# Tuning a minibinder against Leptospira OmpA

The target, the cell envelope biogenesis protein OmpA from Leptospira (possibly one domain of it): MESSSLEFAILFVAGSSELEKQSLDRLRENLNPSVFSQIGYITLIGSADASGHLTMNRRLVKERIRVVESYLFSLGFPKEKIRKIFLDPSFGRSPEERRLLRSVRIQYKIETLK

The starting design, a 67-residue minibinder: MELLKATFQPPDPNIPHDNYEAQKQYPALLGEKNGIYYAFYEFEGKKIEKSAPSTEDLFEKVKDHIE

Predicted complex (target, then binder):
Amino acid sequence: MESSSLEFAILFVAGSSELEKQSLDRLRENLNPSVFSQIGYITLIGSADASGHLTMNRRLVKERIRVVESYLFSLGFPKEKIRKIFLDPSFGRSPEERRLLRSVRIQYKIETLK
Amino acid sequence: MELLKATFQPPDPNIPHDNYEAQKQYPALLGEKNGIYYAFYEFEGKKIEKSAPSTEDLFEKVKDHIE
Repeated sequence: MESSSLEFAILFVAGSSELEKQSLDRLRENLNPSVFSQIGYITLIGSADASGHLTMNRRLVKERIRVVESYLFSLGFPKEKIRKIFLDPSFGRSPEERRLLRSVRIQYKIETLK
Repeated sequence: MELLKATFQPPDPNIPHDNYEAQKQYPALLGEKNGIYYAFYEFEGKKIEKSAPSTEDLFEKVKDHIE
């Protein structure tokens, strides 16, 4: 059995759990019911830019993961196959680095029969 | 290699899906270098290092070691 490791990022609006528009398209393109049977576990890695209050930023990490998890559940992916990693907020060194910290990274393997 | 504080949360079949607070959580420092992921944590008074080429494999190694 062969497997391929895949990773992509879902970006969020600053200070919120609202997805950037392109992120919803990315979710739909990469993760949809047609591939679910080929996936074992999905790992969600949540992060936040540390500007502002630490407690609020830790809450954003949890909320952002919940948004992605709820998407997967709504399409029938089982919650018991979702693994979560909550990163403490980090301080980005540039506006682009801070934008990339406002994210959930999604990692999984697709199994192909051979 | 830069290390970030992290909390690993596997699903637990004995706990309702919606109950994040009741699920097991494993604190660790997470690092990445040259495409390899590292987890550093303490178990039974000893400092432990695990590594893997993916977070999925890393998660399994940490879970298998602690359980």

In the starting complex, the binder's first strand paired with a target strand, with binder Lys5, Thr7 and Gln9 making backbone hydrogen bonds to target Asp88, Phe86 and Lys84. The following loop reached target Lys62, Arg66 and Glu69. The binder's helix lay against target Ile45, Ile85 and Gln107, and offered acidic side chains to target Arg83 and Lys109. All structures and binding changes here came from computation, not from experiment.

1. K5Q/T7N/Q9Y was predicted to weaken binding severely. The mutations replaced the binder residues paired with target Asp88, Phe86 and Lys84, and the mutant could not be placed reliably. Asparagine favors strands less than threonine does, which may have contributed, but no mutation could be singled out. The starting design remained the incumbent, meaning the best so far.

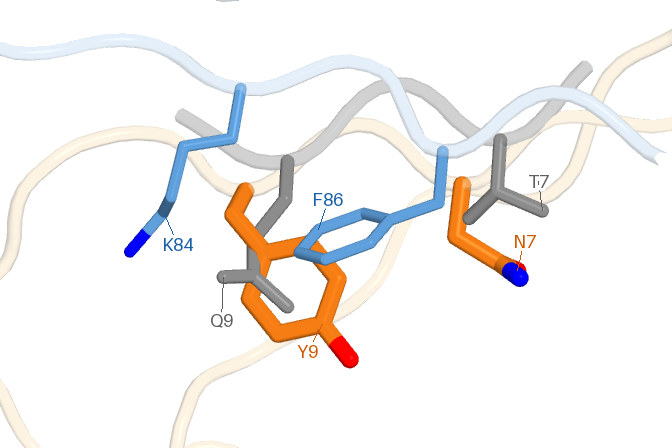
Q9Y and T7N near target Lys84 and Phe86, with old side chains in gray, new ones in orange and target residues in blue. Only one of the repeated predictions is pictured each time, with dashes for its possible hydrogen bonds; the discussion ignores those that don't recur across predictions.

2. T7I/E60D was expected to enhance affinity, and became the incumbent. Binder Ile7 kept the backbone hydrogen bond and packing with target Phe86, and Asp60 kept the salt bridge to target Arg83, although binder Glu21 lost its bridge to target Lys62. Isoleucine suits both a strand and an aromatic neighbor, but the gain could have come from either mutation.

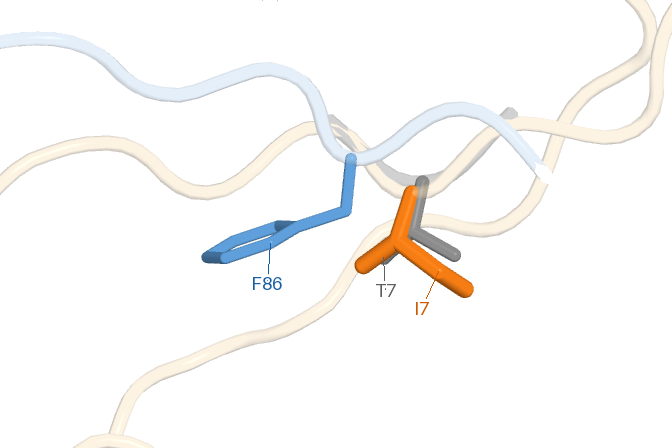
T7I beside target Phe86.

3. For A6Y/E56D/D60E, the predicted effect was strongly negative, and no credible binding mode emerged. Binder Ala6 had only grazed target Ile85, Phe86 and Leu87, so tyrosine may have been too large for the space. Binder Glu56 had made a backbone hydrogen bond to target Arg83. D60E merely restored the starting residue, making it the least likely cause.

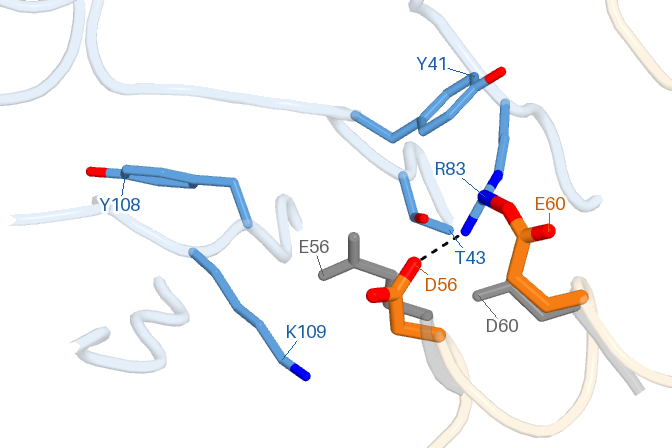
E56D and D60E with target Tyr41, Thr43, Arg83, Tyr108 and Lys109.

4. K63F was predicted to strengthen binding greatly. On the binder's helix, Lys63 had made no lasting contact, whereas Phe63 packed against target Arg83 and Ile85. The ring probably covered nonpolar surface while removing a positive charge near the arginine. The pose also adjusted: binder Leu4 gained packing on target Leu87 and Asp88, while binder Glu56 and Asp57 lost their respective bonds to target Arg83 and Lys109. This mutant became the incumbent.

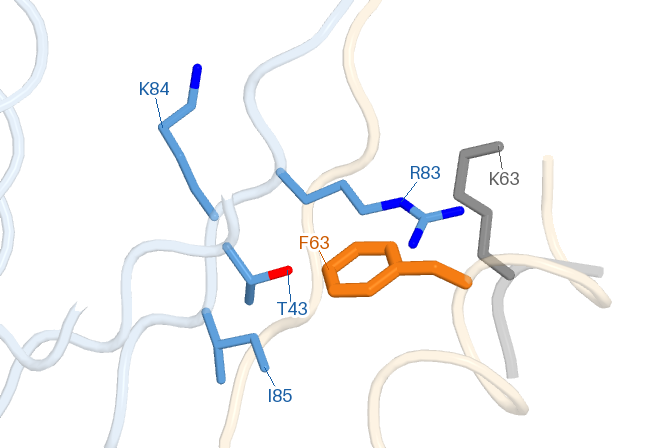
K63F with target Thr43, Arg83, Lys84 and Ile85, the old binder superimposed on the new pose.

5. H17F was predicted to be neutral. In the binder's loop, His17 already rested on target Phe73 and Lys79, and phenylalanine added contact with target Glu69. Either ring seemed to serve this patch, so the incumbent stayed.

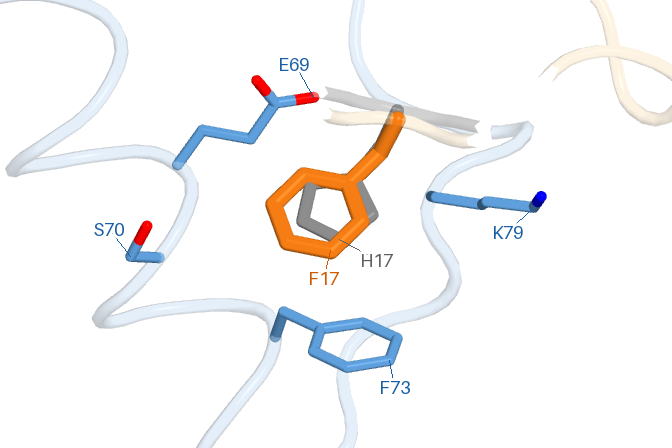
H17F among target Glu69, Ser70, Phe73 and Lys79.

6. E44D/E56Q was expected to leave affinity about the same. Binder position 44 had no stable contact before or after. Binder Gln56 removed a like-charge pairing with target Glu7 and hydrogen-bonded to the backbone of target Tyr108, but binder Phe59 lost its packing on target Gln107. These changes may have canceled out, and neither mutation was kept.

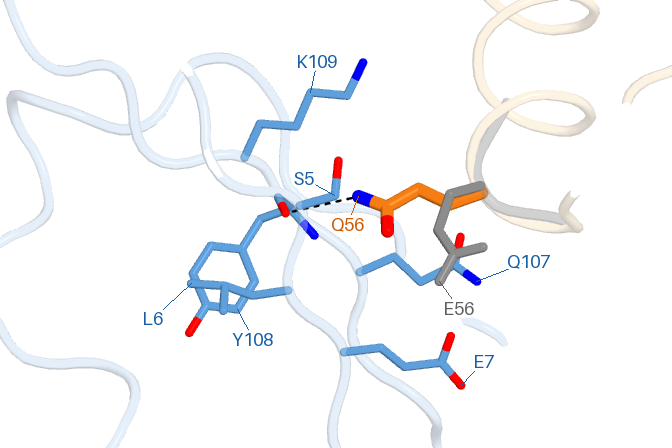
E56Q near target Glu7, Gln107, Tyr108 and Lys109.

7. Q9W/F63N was predicted to be deleterious. Binder Trp9 preserved the glutamine's contacts with target Lys84 and Phe86, but binder Asn63 touched only target Arg83 and no longer reached Ile85. Losing that hydrophobic contact was a plausible cause, although binder Tyr20 and Phe59 also lost packing.

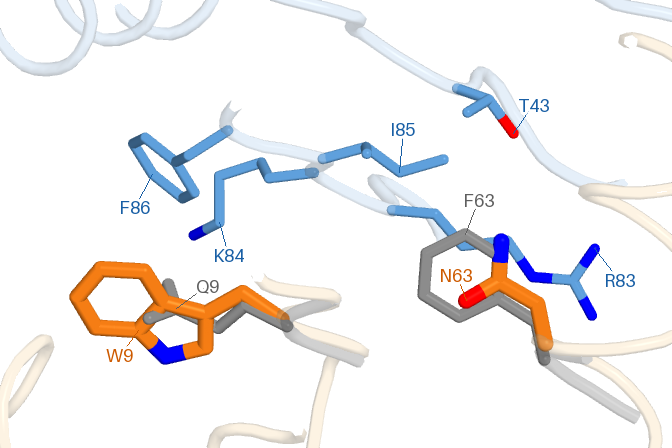
Q9W and F63N with target Arg83, Lys84, Ile85 and Phe86.

8. The predicted effect of Q9M/E56Q/F59Y was positive, and all three mutations were carried forward. Binder Met9 still lay on target Lys84 and Phe86, and Tyr59 on target Ile45, Ile85 and Gln107. Binder Gln56 again traded proximity to target Glu7 for a hydrogen bond to the Tyr108 backbone. Since E56Q had brought no gain in mutant 6, the less polar Met9 or the hydroxyl of Tyr59 may have mattered, but neither was tested alone.

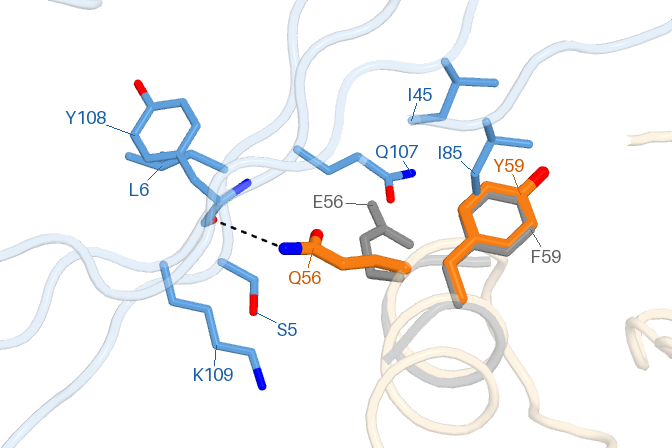
F59Y and E56Q near target Ile45, Ile85, Gln107 and Tyr108.

9. L4I/A6K/D64E was expected to reduce affinity sharply. Binder Ile4 lost leucine's packing on target Leu87 and Asp88, and binder Glu64 lost aspartate's salt bridge to target Arg83. Binder Lys6 touched target Ile85 as well as Leu87, but placed a charged side chain against hydrophobic ones. Any of these could have been costly.

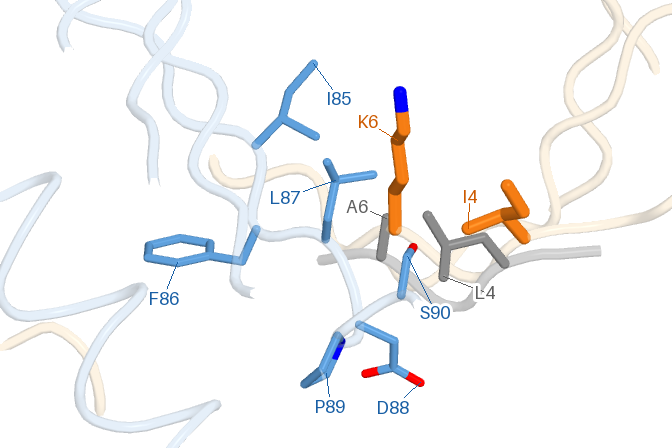
A6K and L4I along target Ile85, Phe86, Leu87 and Asp88.

10. Q56S was predicted to be neutral. The shorter binder side chain scarcely reached target Gln107, and the hydrogen bond to the target Tyr108 backbone disappeared. That bond evidently added little, though the incumbent kept Gln56.

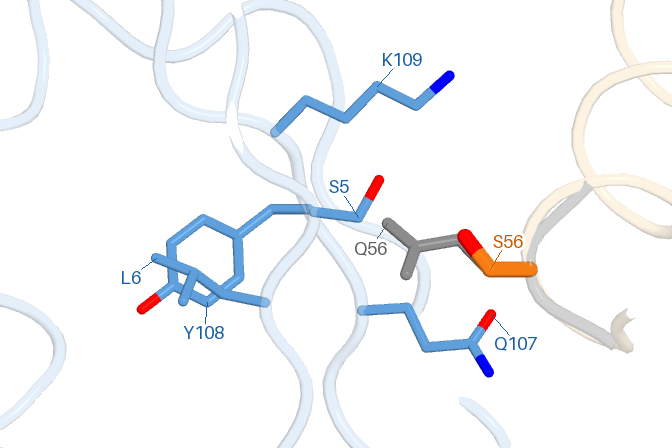
Q56S near target Gln107, Tyr108 and Lys109.

11. With D18N/L30M, predicted binding hardly changed. Binder positions 18 and 30 only brushed target Arg66 and Leu87, respectively, both before and after. Such peripheral sites apparently tolerated conservative swaps, and the incumbent stood.

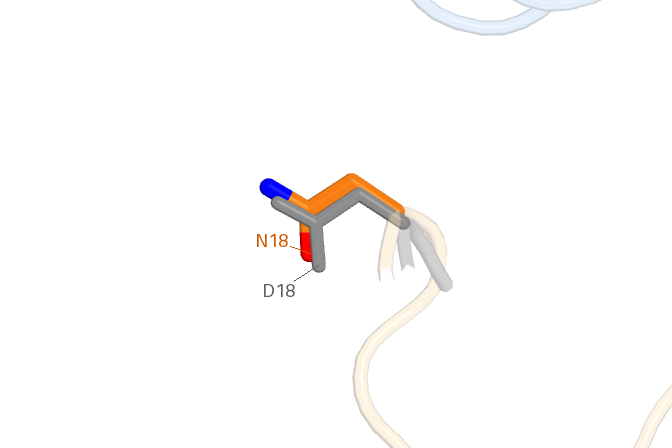
D18N, with no target residue close enough to be drawn.

12. L4V/L30Q/E67A was predicted to be highly deleterious, and yielded no dependable complex. In the incumbent, binder Leu4 packed on target Leu87 and Asp88, with binder Leu30 nearby, so the mutations thinned the hydrophobic cover there. Alanine also could not replace binder Glu67's salt bridge to target Arg83, and was probably too short to pack on target Tyr41. The separate costs were unresolved.

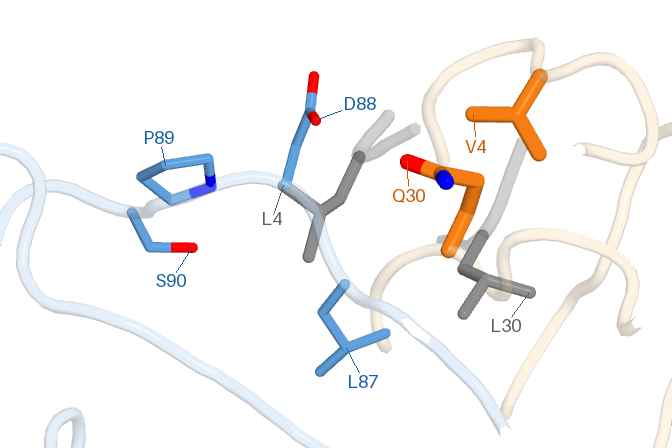
L4V and L30Q near target Leu87 and Asp88, the mutant superimposed on the earlier design's pose.

13. F8Y/T55V was expected to weaken binding substantially. Binder Phe8 had packed on target Ile85, and binder Thr55 had hydrogen-bonded to target Gln107. The mutant's position was too uncertain to read contacts from, but it added a hydroxyl at a hydrophobic site and removed one from a polar site. Either mismatch could have been responsible.

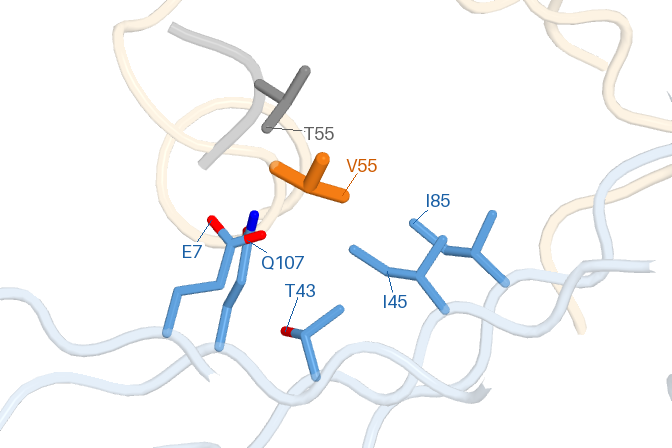
T55V near target Ile45, Ile85 and Gln107.

14. A6S/F8L/Y59R had a strongly negative predicted effect, again without a trustworthy pose. Binder Ala6, Phe8 and Tyr59 had together covered target Leu87, Ile85 and Ile45. A polar serine, a smaller leucine and a charged arginine probably made a poorer match for that nonpolar surface.

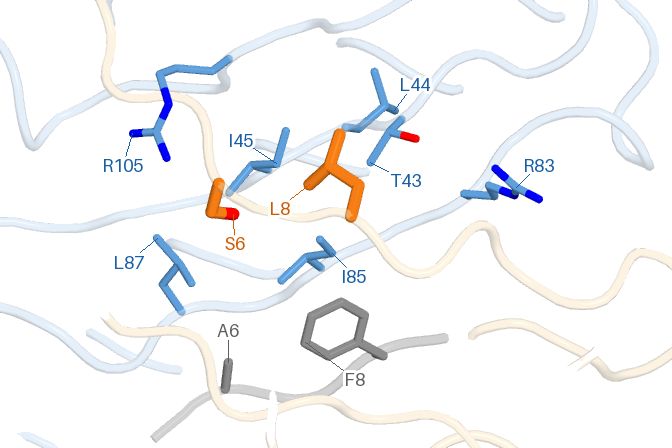
A6S and F8L near target Ile45, Ile85 and Leu87, the mutant superimposed on the earlier design's pose.

15. A6G/I7H/F63H was predicted to reduce affinity markedly. Binder His7 retained its contacts with target Phe86, but Gly6 gave up most of alanine's contact with target Leu87, and His63 no longer engaged target Arg83 or Ile85. Binder Tyr59 also left target Ile45 and Gln107. New contacts, including a salt bridge from binder Asp57 to target Lys109, apparently could not offset the lost packing and glycine's poor strand propensity.

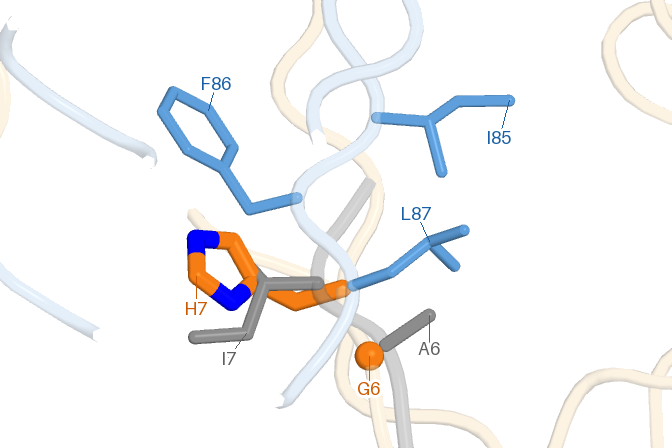
I7H and A6G beside target Ile85, Phe86 and Leu87.

16. L4I alone was expected to leave affinity essentially unchanged, and was not kept. Binder Ile4 lost the packing on target Leu87 and barely reached Asp88. This contact therefore seemed dispensable, and L4I by itself did not explain mutant 9.

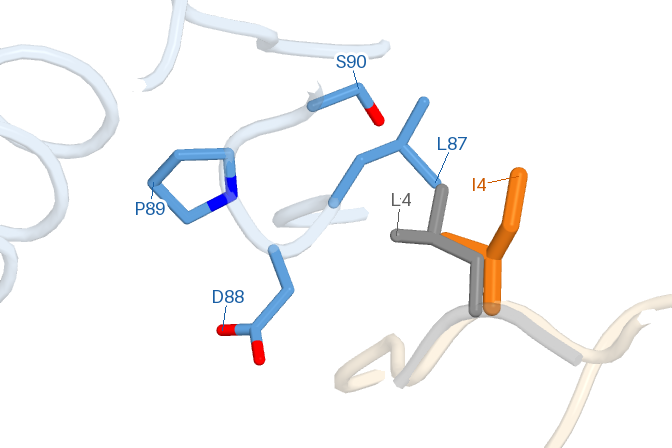
L4I near target Leu87, Asp88, Pro89 and Ser90.

17. A6V/D64E was predicted to be neutral, leaving the incumbent in place. Binder Val6 packed on target Leu87 as alanine had, while binder Glu64 again lost the salt bridge to target Arg83. With L4I and D64E each tolerated elsewhere, A6K became the leading suspect in mutant 9, although a combined effect remained possible.

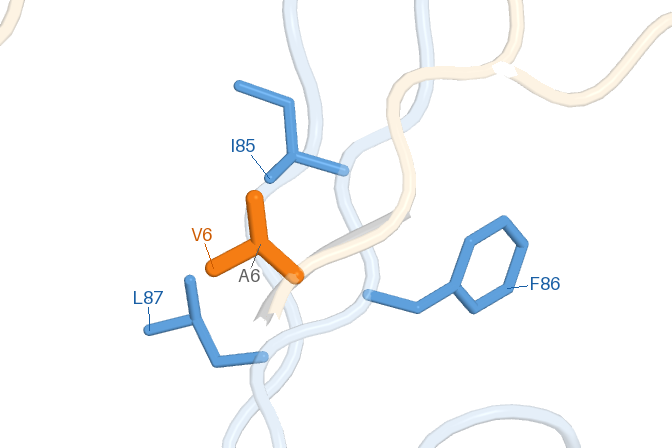
A6V beside target Ile85, Phe86 and Leu87.

The best design was mutant 8, which carried T7I/Q9M/E56Q/F59Y/E60D/K63F relative to the start. Its interface was modelled with confidence, and it was predicted to bind far more strongly than the starting design.

Its sequence: MELLKAIFMPPDPNIPHDNYEAQKQYPALLGEKNGIYYAFYEFEGKKIEKSAPSTQDLYDKVFDHIE

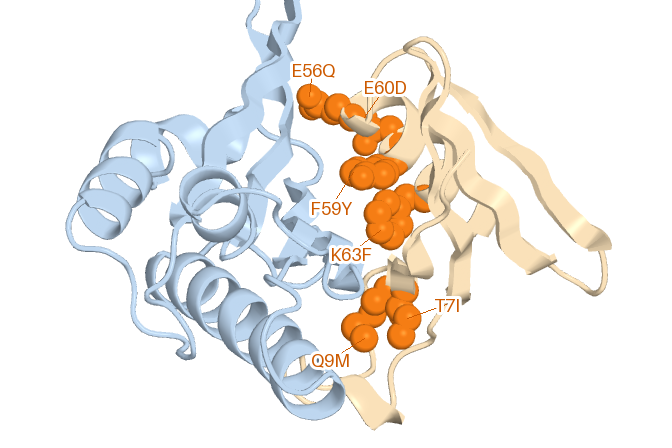
The final complex, with the target in pale blue, the binder in pale orange and side chains that differ from the start as orange spheres.

The predictions favored a binder that paired its first strand with target Lys84 through Asp88 and covered the neighboring nonpolar surface. The clearest preference was for phenylalanine at binder position 63, against target Arg83 and Ile85. The best design also had aromatic rings at binder positions 8 and 59, over target Ile85 and Ile45, and hydrophobic side chains at 7 and 9, beside target Phe86. Binder position 6 appeared to need something small and nonpolar, such as alanine or valine.

Around this core, binder Asp60, Asp64 and Glu67 complemented target Arg83, with Asp60 also reaching target Lys109, although the Asp64 bridge seemed expendable. Binder Thr55 and Tyr20 supplied hydrogen bonds to target Gln107 and Glu69. Binder positions 4, 17, 18, 30, 44 and 56 tolerated some modest changes.

The predictions argued against lysine, asparagine or histidine at binder position 63. More tentatively, since these came from combined mutations, they disfavored bulky, polar or glycine residues at 6, replacing Phe8, and arginine at 59.